Side-chain replacements in a minibinder against a DUF177 domain-containing protein

The target was a DUF177 domain-containing protein from unclassified Candidatus Peregrinibacteria.

Target sequence: MTNDKLTFSVSTLMEKPMATSESYTFDAEAEFEDIKAISNVTGKVSVMKIDKGFNVITSNVDIKVAFECERCLRDFTKEIHVPAAERQFYFTAPENIEDPADIFLIDKKRQKIDLTDMLRQEIALHFPVIQVCSDGCKGICHICGNNRNEKSCNCEDEHSSDHKPFAGLKDLLK

Starting binder sequence: NKELEKLLKEQQEYLKYARSQYMDFKELVKEIREKGLVSEEEMDEFYELAGRIRRMYVKEIYMLQEIISLLRRMIRRSQ

Predicted complex (target, then binder):
């Protein structure tokens, strides 16, 4: 996935002293493979020169993402906010890397950095832990399959007549 | 099924904790950087070490998300 609006030239910064920084804003159509984006991704990025590459910091990244409710299976949306993220982009991969896919490299010929995978990674880390359309979601009836948020059904009578304190004990005495 | 639901809740709480620790780590790196505590000679080593630690947190959180996803599927099958 390549997005020119998430790609920034570092050619000028390469000529500057170490620790020099440049900042940009972005507002780009979000095409992240495993994220159903329904808005642009927006934020701010700061790029600082280090000897082996660049330290890249994003701030206030915002995106709206569609999820499937884990209880009733309906689509819902959440706004994902990433206050800060930081990654190093290298000219050459560091030694002793366990997984090359975790390393961000600079294309020396193009002299550009691409924020796409950095943003995809951090956005996914900020997904809701519990993906439900609402805290009060009633879910799917296991008997008739209806979405209980939209229809009531009489399929479940668990605990309907069993509010007495020792109901479980009665079963044991049989 | 009650056992699976208990395990799911425990992993969800641990995921919240792991994210909190990752957020604390990010703030520590920011603080060290902004206070100018890293010399130019130390800068590459500092960021390389910070990157290694960050990758450990990120992998842990992704694995917890995968475990949680698996537990949810197992609970749905048992119903």
């Amino acid at each position: 996935m390549t997005n020119d609006k998430l790609t920034f030239s570092v050619s000028t910064l390469m000529e500057k002293p170490m620790a020099t920084s440049e900042s940009y804003t972005f507002d780009a159509e979000a095409e992240f493979e495993d994220i159903k984006a329904i808005s642009n991704v927006t934020g701010k990025v700061s790029v600082m020169k280090i000897d082996k590459g660049f330290n890249v910091i994003t701030s206030n990244v915002d995106i709206k993402v569609a999820f499937e409710c884990e209880r009733c299976l309906r689509d819902f949306t959440k706004e994902i906010h990433v206050p800060a993220a930081e990654r190093q982009f290298y000219f050459t991969a560091p030694e002793n890397i366990e997984d090359p896919a975790d390393i961000f490299l600079i294309d020396k010929k193009r002299q550009k950095i691409d924020l796409t995978d950095m943003l995809r990674q951090e956005i996914a880390l900020h997904f809701p832990v519990i993906q439900v359309c609402s805290d009060g979601c009633k879910g799917i009836c296991h008997i008739c399959g209806n979405n209980r948020n939209e229809k009531s059904c009489n399929c479940e009578d668990e605990h309907s007549s069993d509010h007495k304190p020792f109901a479980g004990l009665k079963d044991l005495l049989k | 099924n009650k056992e699976l639901e208990k395990l799911l809740k425990e992993q969800q709480e641990y995921l919240k904790y792991a994210r909190s620790q990752y957020m604390d780590f990010k703030e520590l790196v920011k603080e060290i950087r902004e206070k100018g505590l890293v010399s130019e000679e130390e800068m590459d080593e500092f960021y390389e070490l910070a990157g290694r630690i960050r990758r450990m947190y990120v992998k842990e959180i992704y694995m917890l998300q995968e475990i949680i996803s698996l537990l949810r599927r197992m609970i749905r099958r048992s119903q």

All structures and binding effects described here were computed, and none was measured.

The first variant was M23E/Y47L/Y62F. In the starting binder, the initial template, M23 on helix 1 lay against target H126. On helix 2, Y47 touched target M48, I50, N55 and Q88, while Y62 contacted target Q121, A124 and L125 and hydrogen-bonded to the Q121 backbone. The variant was predicted to bind about as avidly as the template, which was retained. The binder shifted, leaving E23 without a steady partner, L47 against target E70 and R71, and F62 against target L125 and H126. This rearrangement obscured the individual effects.

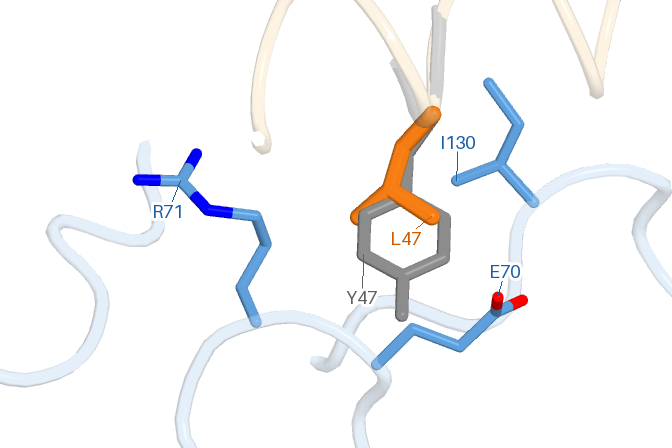
Y47L near target E70, R71 and I130, with the old binder overlaid on the new pose (old side chain gray, new orange, target residues blue). These views use one predicted model apiece and draw its polar contacts as dashes; the discussion ignores those that don't recur across predictions.

R72K/Q79R altered the binder's C-terminal end, where R72 formed a salt bridge with target E70 and a hydrogen bond to the target V129 backbone, and Q79 touched target H142. Computed affinity was essentially unchanged, and the template stayed. K72 kept the salt bridge but not the hydrogen bond, and R79 only grazed target H142. A new salt bridge from binder R76 to target E68 may have compensated.

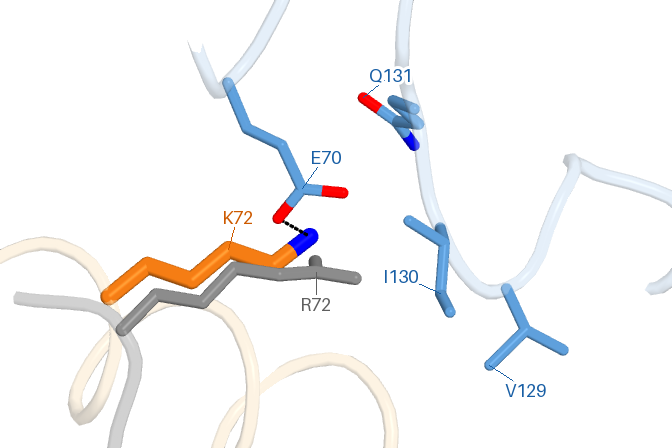
R72K beside target E70, V129, I130 and Q131.

In R19S/R33Y/R76W, the original R19 hydrogen-bonded to the backbone of target L125 and F127, R33 paired with target E86, and R76 brushed target E70 and L73. The replacements rendered the binder far less potent in the prediction and were dropped. No reliable binding mode emerged. Losing the salt bridge or the reach of a long polar side chain could have contributed.

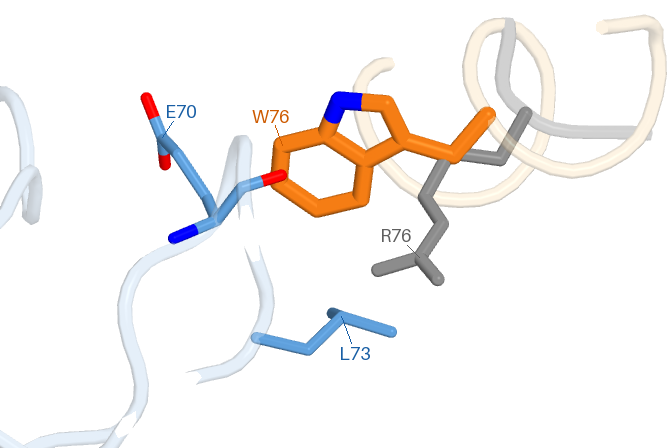
R76W near target E70 and L73, overlaid on the template's pose.

L15Y/E48I/R54N replaced L15, which rested on target V129; E48, which lightly touched target K52, Y90 and P94; and R54, which lay along target E86 and R87. The binding prediction was a large loss, and the variant was discarded. Its placement was uncertain. Removing a positive charge near target R87 was evidently insufficient to offset whatever the replacements cost.

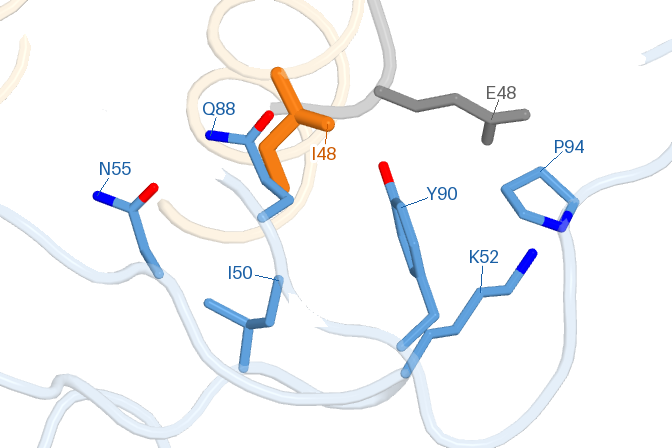
E48I near target K52, Y90 and P94, overlaid on the template's pose.

L15I/R55S/K59L again changed the leucine against target V129, along with R55, which contacted target D102 and I103, and K59, which formed a salt bridge with target D102. This binder was expected to bind far less avidly than the template and was not kept. It could not be positioned reliably. Stripping positive charge from the face opposite an acidic target patch was a plausible cause.

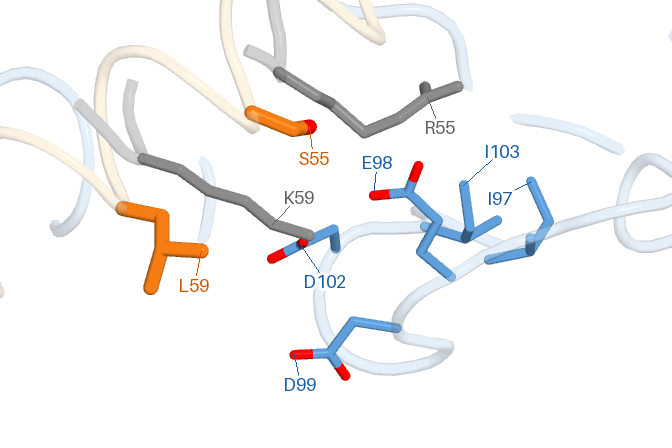
R55S/K59L near target D99, D102 and I103, overlaid on the template's pose.

I61A/R76Y changed I61, which sat against target L125, and the marginally engaged R76. Predicted affinity turned out much lower, so the template remained. The bound arrangement was unresolved. Alanine probably covered the hydrophobic target leucine poorly, although both variants with an aromatic residue at binder position 76 had fared badly.

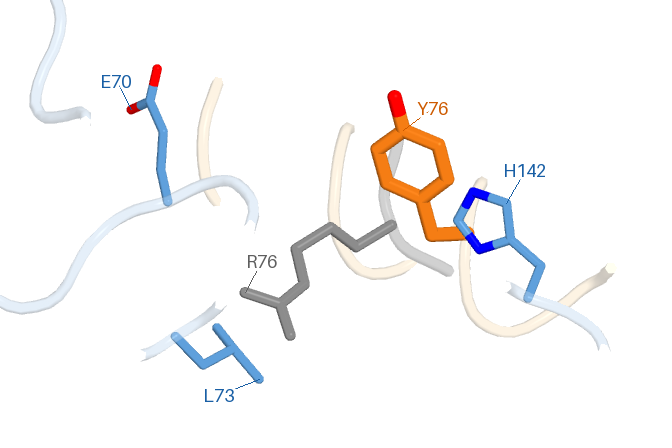
R76Y near target E70, L73 and H142, overlaid on the template's pose.

Y14E/Y47L/Y62F combined the earlier replacements of Y47 and Y62, facing target I50 and L125 respectively, with one at Y14, which had no steady target contact. The combination made the modelled binder much less potent and was set aside. No dependable pose was obtained. Contacts did not explain the difference from the first variant, though glutamate at position 14 might have disturbed the binder's own fold.

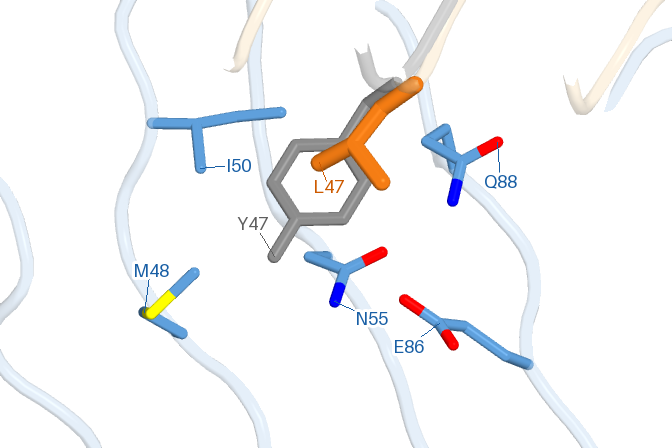
Y47L with target M48, I50, N55, E86 and Q88.

R19V/D44H/Q65V replaced residues that all hydrogen-bonded to target backbone: R19 at L125 and F127, D44 at D51 and K52, and Q65 at A124. D44 also placed a negative charge near target D51. The computed result was a gain in binding, and this variant became the template. H44 rested against target D51, V19 scarcely reached target L125, and V65 had no steady contact. Relief of repulsion at position 44 may have outweighed the lost hydrogen bonds, but that replacement was not isolated.

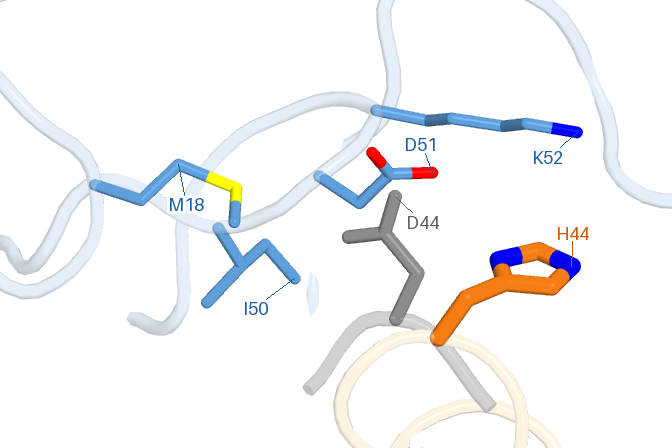
D44H beside target M18, I50, D51 and K52.

Q12E/R33L/R55A altered Q12, which touched target V129 and I130, and the arginines facing target E86 and D102. The variant was predicted to bind far less avidly than the new template and was abandoned. Its position on the target was doubtful. Each replacement made the binder more negative, which probably suited these acidic sites poorly.

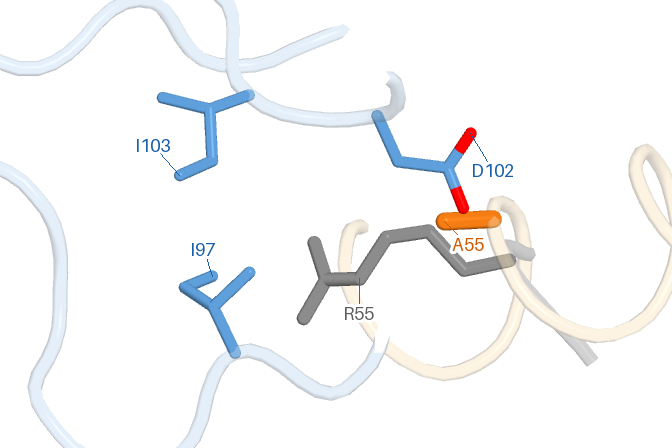
R55A near target I97, D102 and I103.

Y22V/E48D changed Y22, which hydrogen-bonded to target E122 and lay against target L125, and E48, which now touched target P94. Modelled affinity fell sharply, and the template was kept. No convincing complex formed. Valine lacked both the hydroxyl and the broad ring of tyrosine, a likely cost, although the shorter D48 could also have mattered.

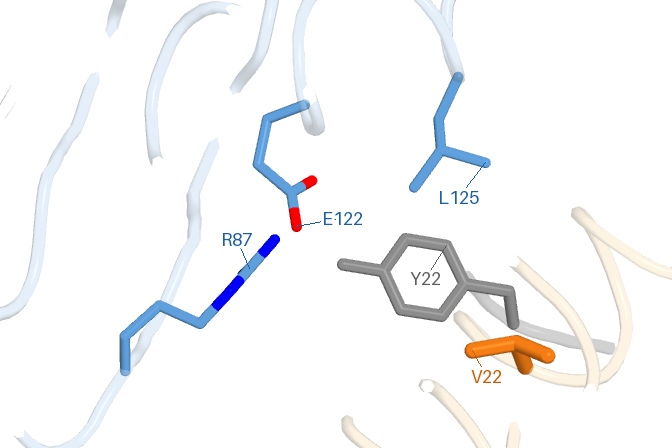
Y22V near target R87, E122 and L125.

R33S/Y47R/Y62H replaced the arginine paired with target E86 and the tyrosines against target I50 and L125. These changes left the binder far less potent in the calculation and were not adopted. The pose was indeterminate. Besides removing the salt bridge, they put charged or more polar groups against partly hydrophobic surfaces, which was probably unfavorable.

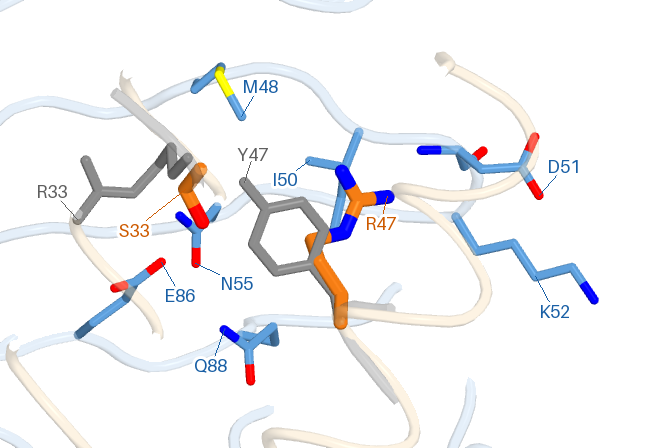
Y47R/R33S near target I50, N55, E86 and Q88, overlaid on the template's pose.

R33Y/E40D/Y47N revisited R33 at target E86 and Y47 at target I50, and shortened E40, which touched target M18. The binding forecast was a large loss, leaving the template in place. The binder had no well-defined placement. Every variant lacking R33 had done badly, though always with other replacements, and the small, polar N47 probably covered target I50 inadequately.

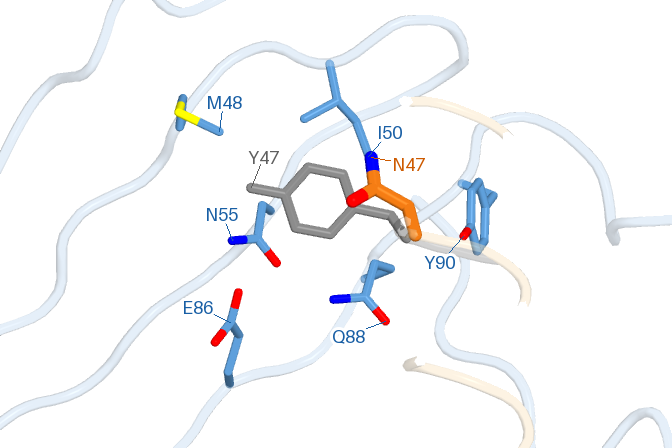
Y47N near target M48, I50, N55 and Q88, overlaid on the template's pose.

Q12Y/E40W/H44K changed Q12 at target V129 and I130, E40 at target M18, and H44 at target D51. This binder was expected to bind much less avidly than the template and was dropped. No trustworthy pose was found. The bulky rings may have crowded the interface, and K44, although complementary to target D51, may have been repelled by target K52.

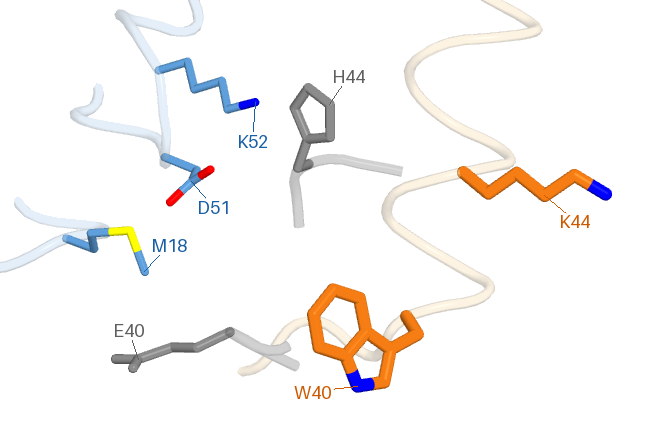
E40W/H44K near target M18, D51 and K52, overlaid on the template's pose.

Y47L/Y62F was then tested alone. In the template, Y47 touched target M48, I50, N55 and Q88, and Y62 contacted target L125 and hydrogen-bonded to the target Q121 backbone. Predicted affinity turned out higher, and the variant became the template. L47 retained target I50, N55 and Q88, while F62 lay against target Q121, A124 and L125. Nonpolar side chains apparently suited both sites, despite the lost hydrogen bond. M23E and Y14E may have masked this benefit earlier, although the template had also changed.

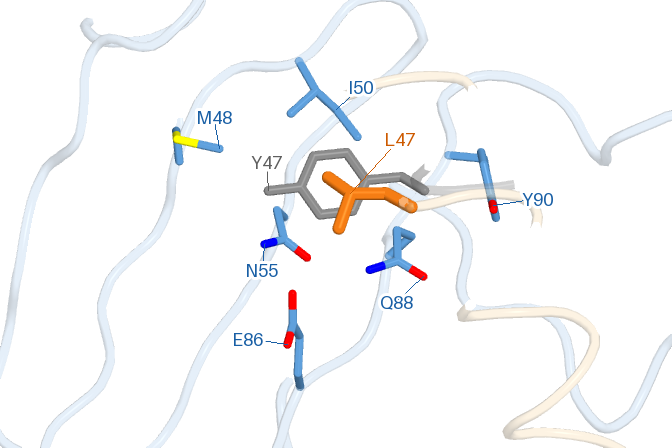
Y47L among target M48, I50, N55, Q88 and Y90.

V19Q/H44T/V65Q replaced V19, which scarcely reached target L125; H44, which rested on target D51 and K52; and V65, which lacked a steady partner. The replacements rendered the binder more potent in the prediction and were kept. Hydrogen bonds to target backbone returned, from Q19 to L125 and F127, from T44 to D51, and from Q65 to A124. Making these with uncharged side chains probably explained the gain, though their individual shares were unknown.

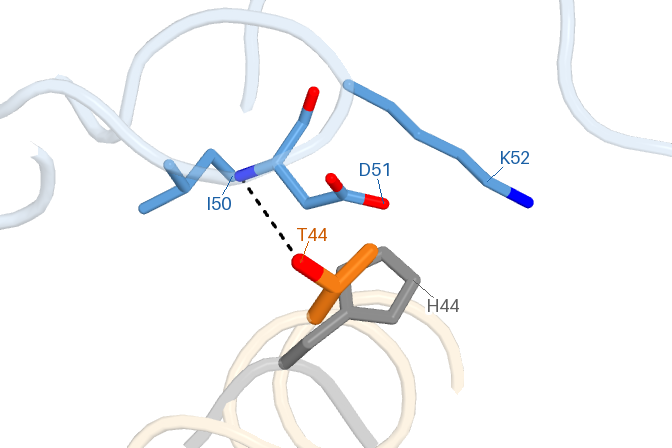
H44T beside target I50, D51 and K52.

This variant was the best overall and was predicted to bind far better than the starting design, with a confidently modelled interface. Its net replacements were R19Q/D44T/Y47L/Y62F.

Final binder sequence: NKELEKLLKEQQEYLKYAQSQYMDFKELVKEIREKGLVSEEEMTEFLELAGRIRRMYVKEIFMLQEIISLLRRMIRRSQ

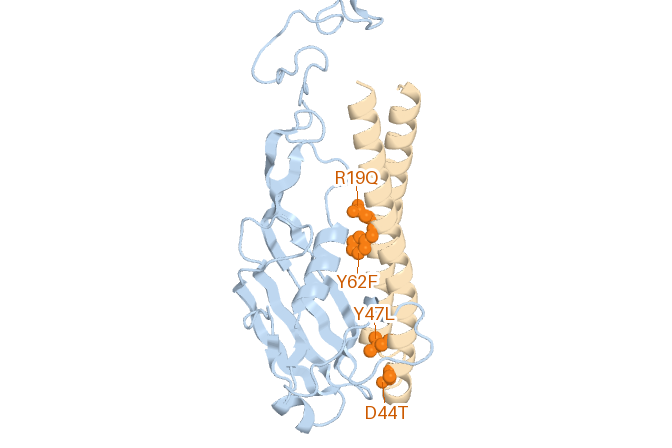
The final complex, with the target pale blue, the binder pale orange and side chains that differ from the start as orange spheres.

Overall, the predictions favored a binder that covered target L125 with Y22, V58, I61 and F62, and placed nonpolar L47 against target I50 and L15 against target V129. They favored neutral hydrogen-bonding side chains at binder positions 19, 44 and 65, where target backbone was accessible. Basic residues faced the target's acids: K26 at E122, R33 at E86, R55 at D102, K59 at D99, R72 at E70 and R76 at E68. The changes to avoid, all inferred from combined replacements, were removing those positive charges, shrinking binder Y22 or I61, introducing a charge at position 44 or a strongly polar residue at 47 or 62, and adding bulky aromatics at 12, 15, 40 or 76.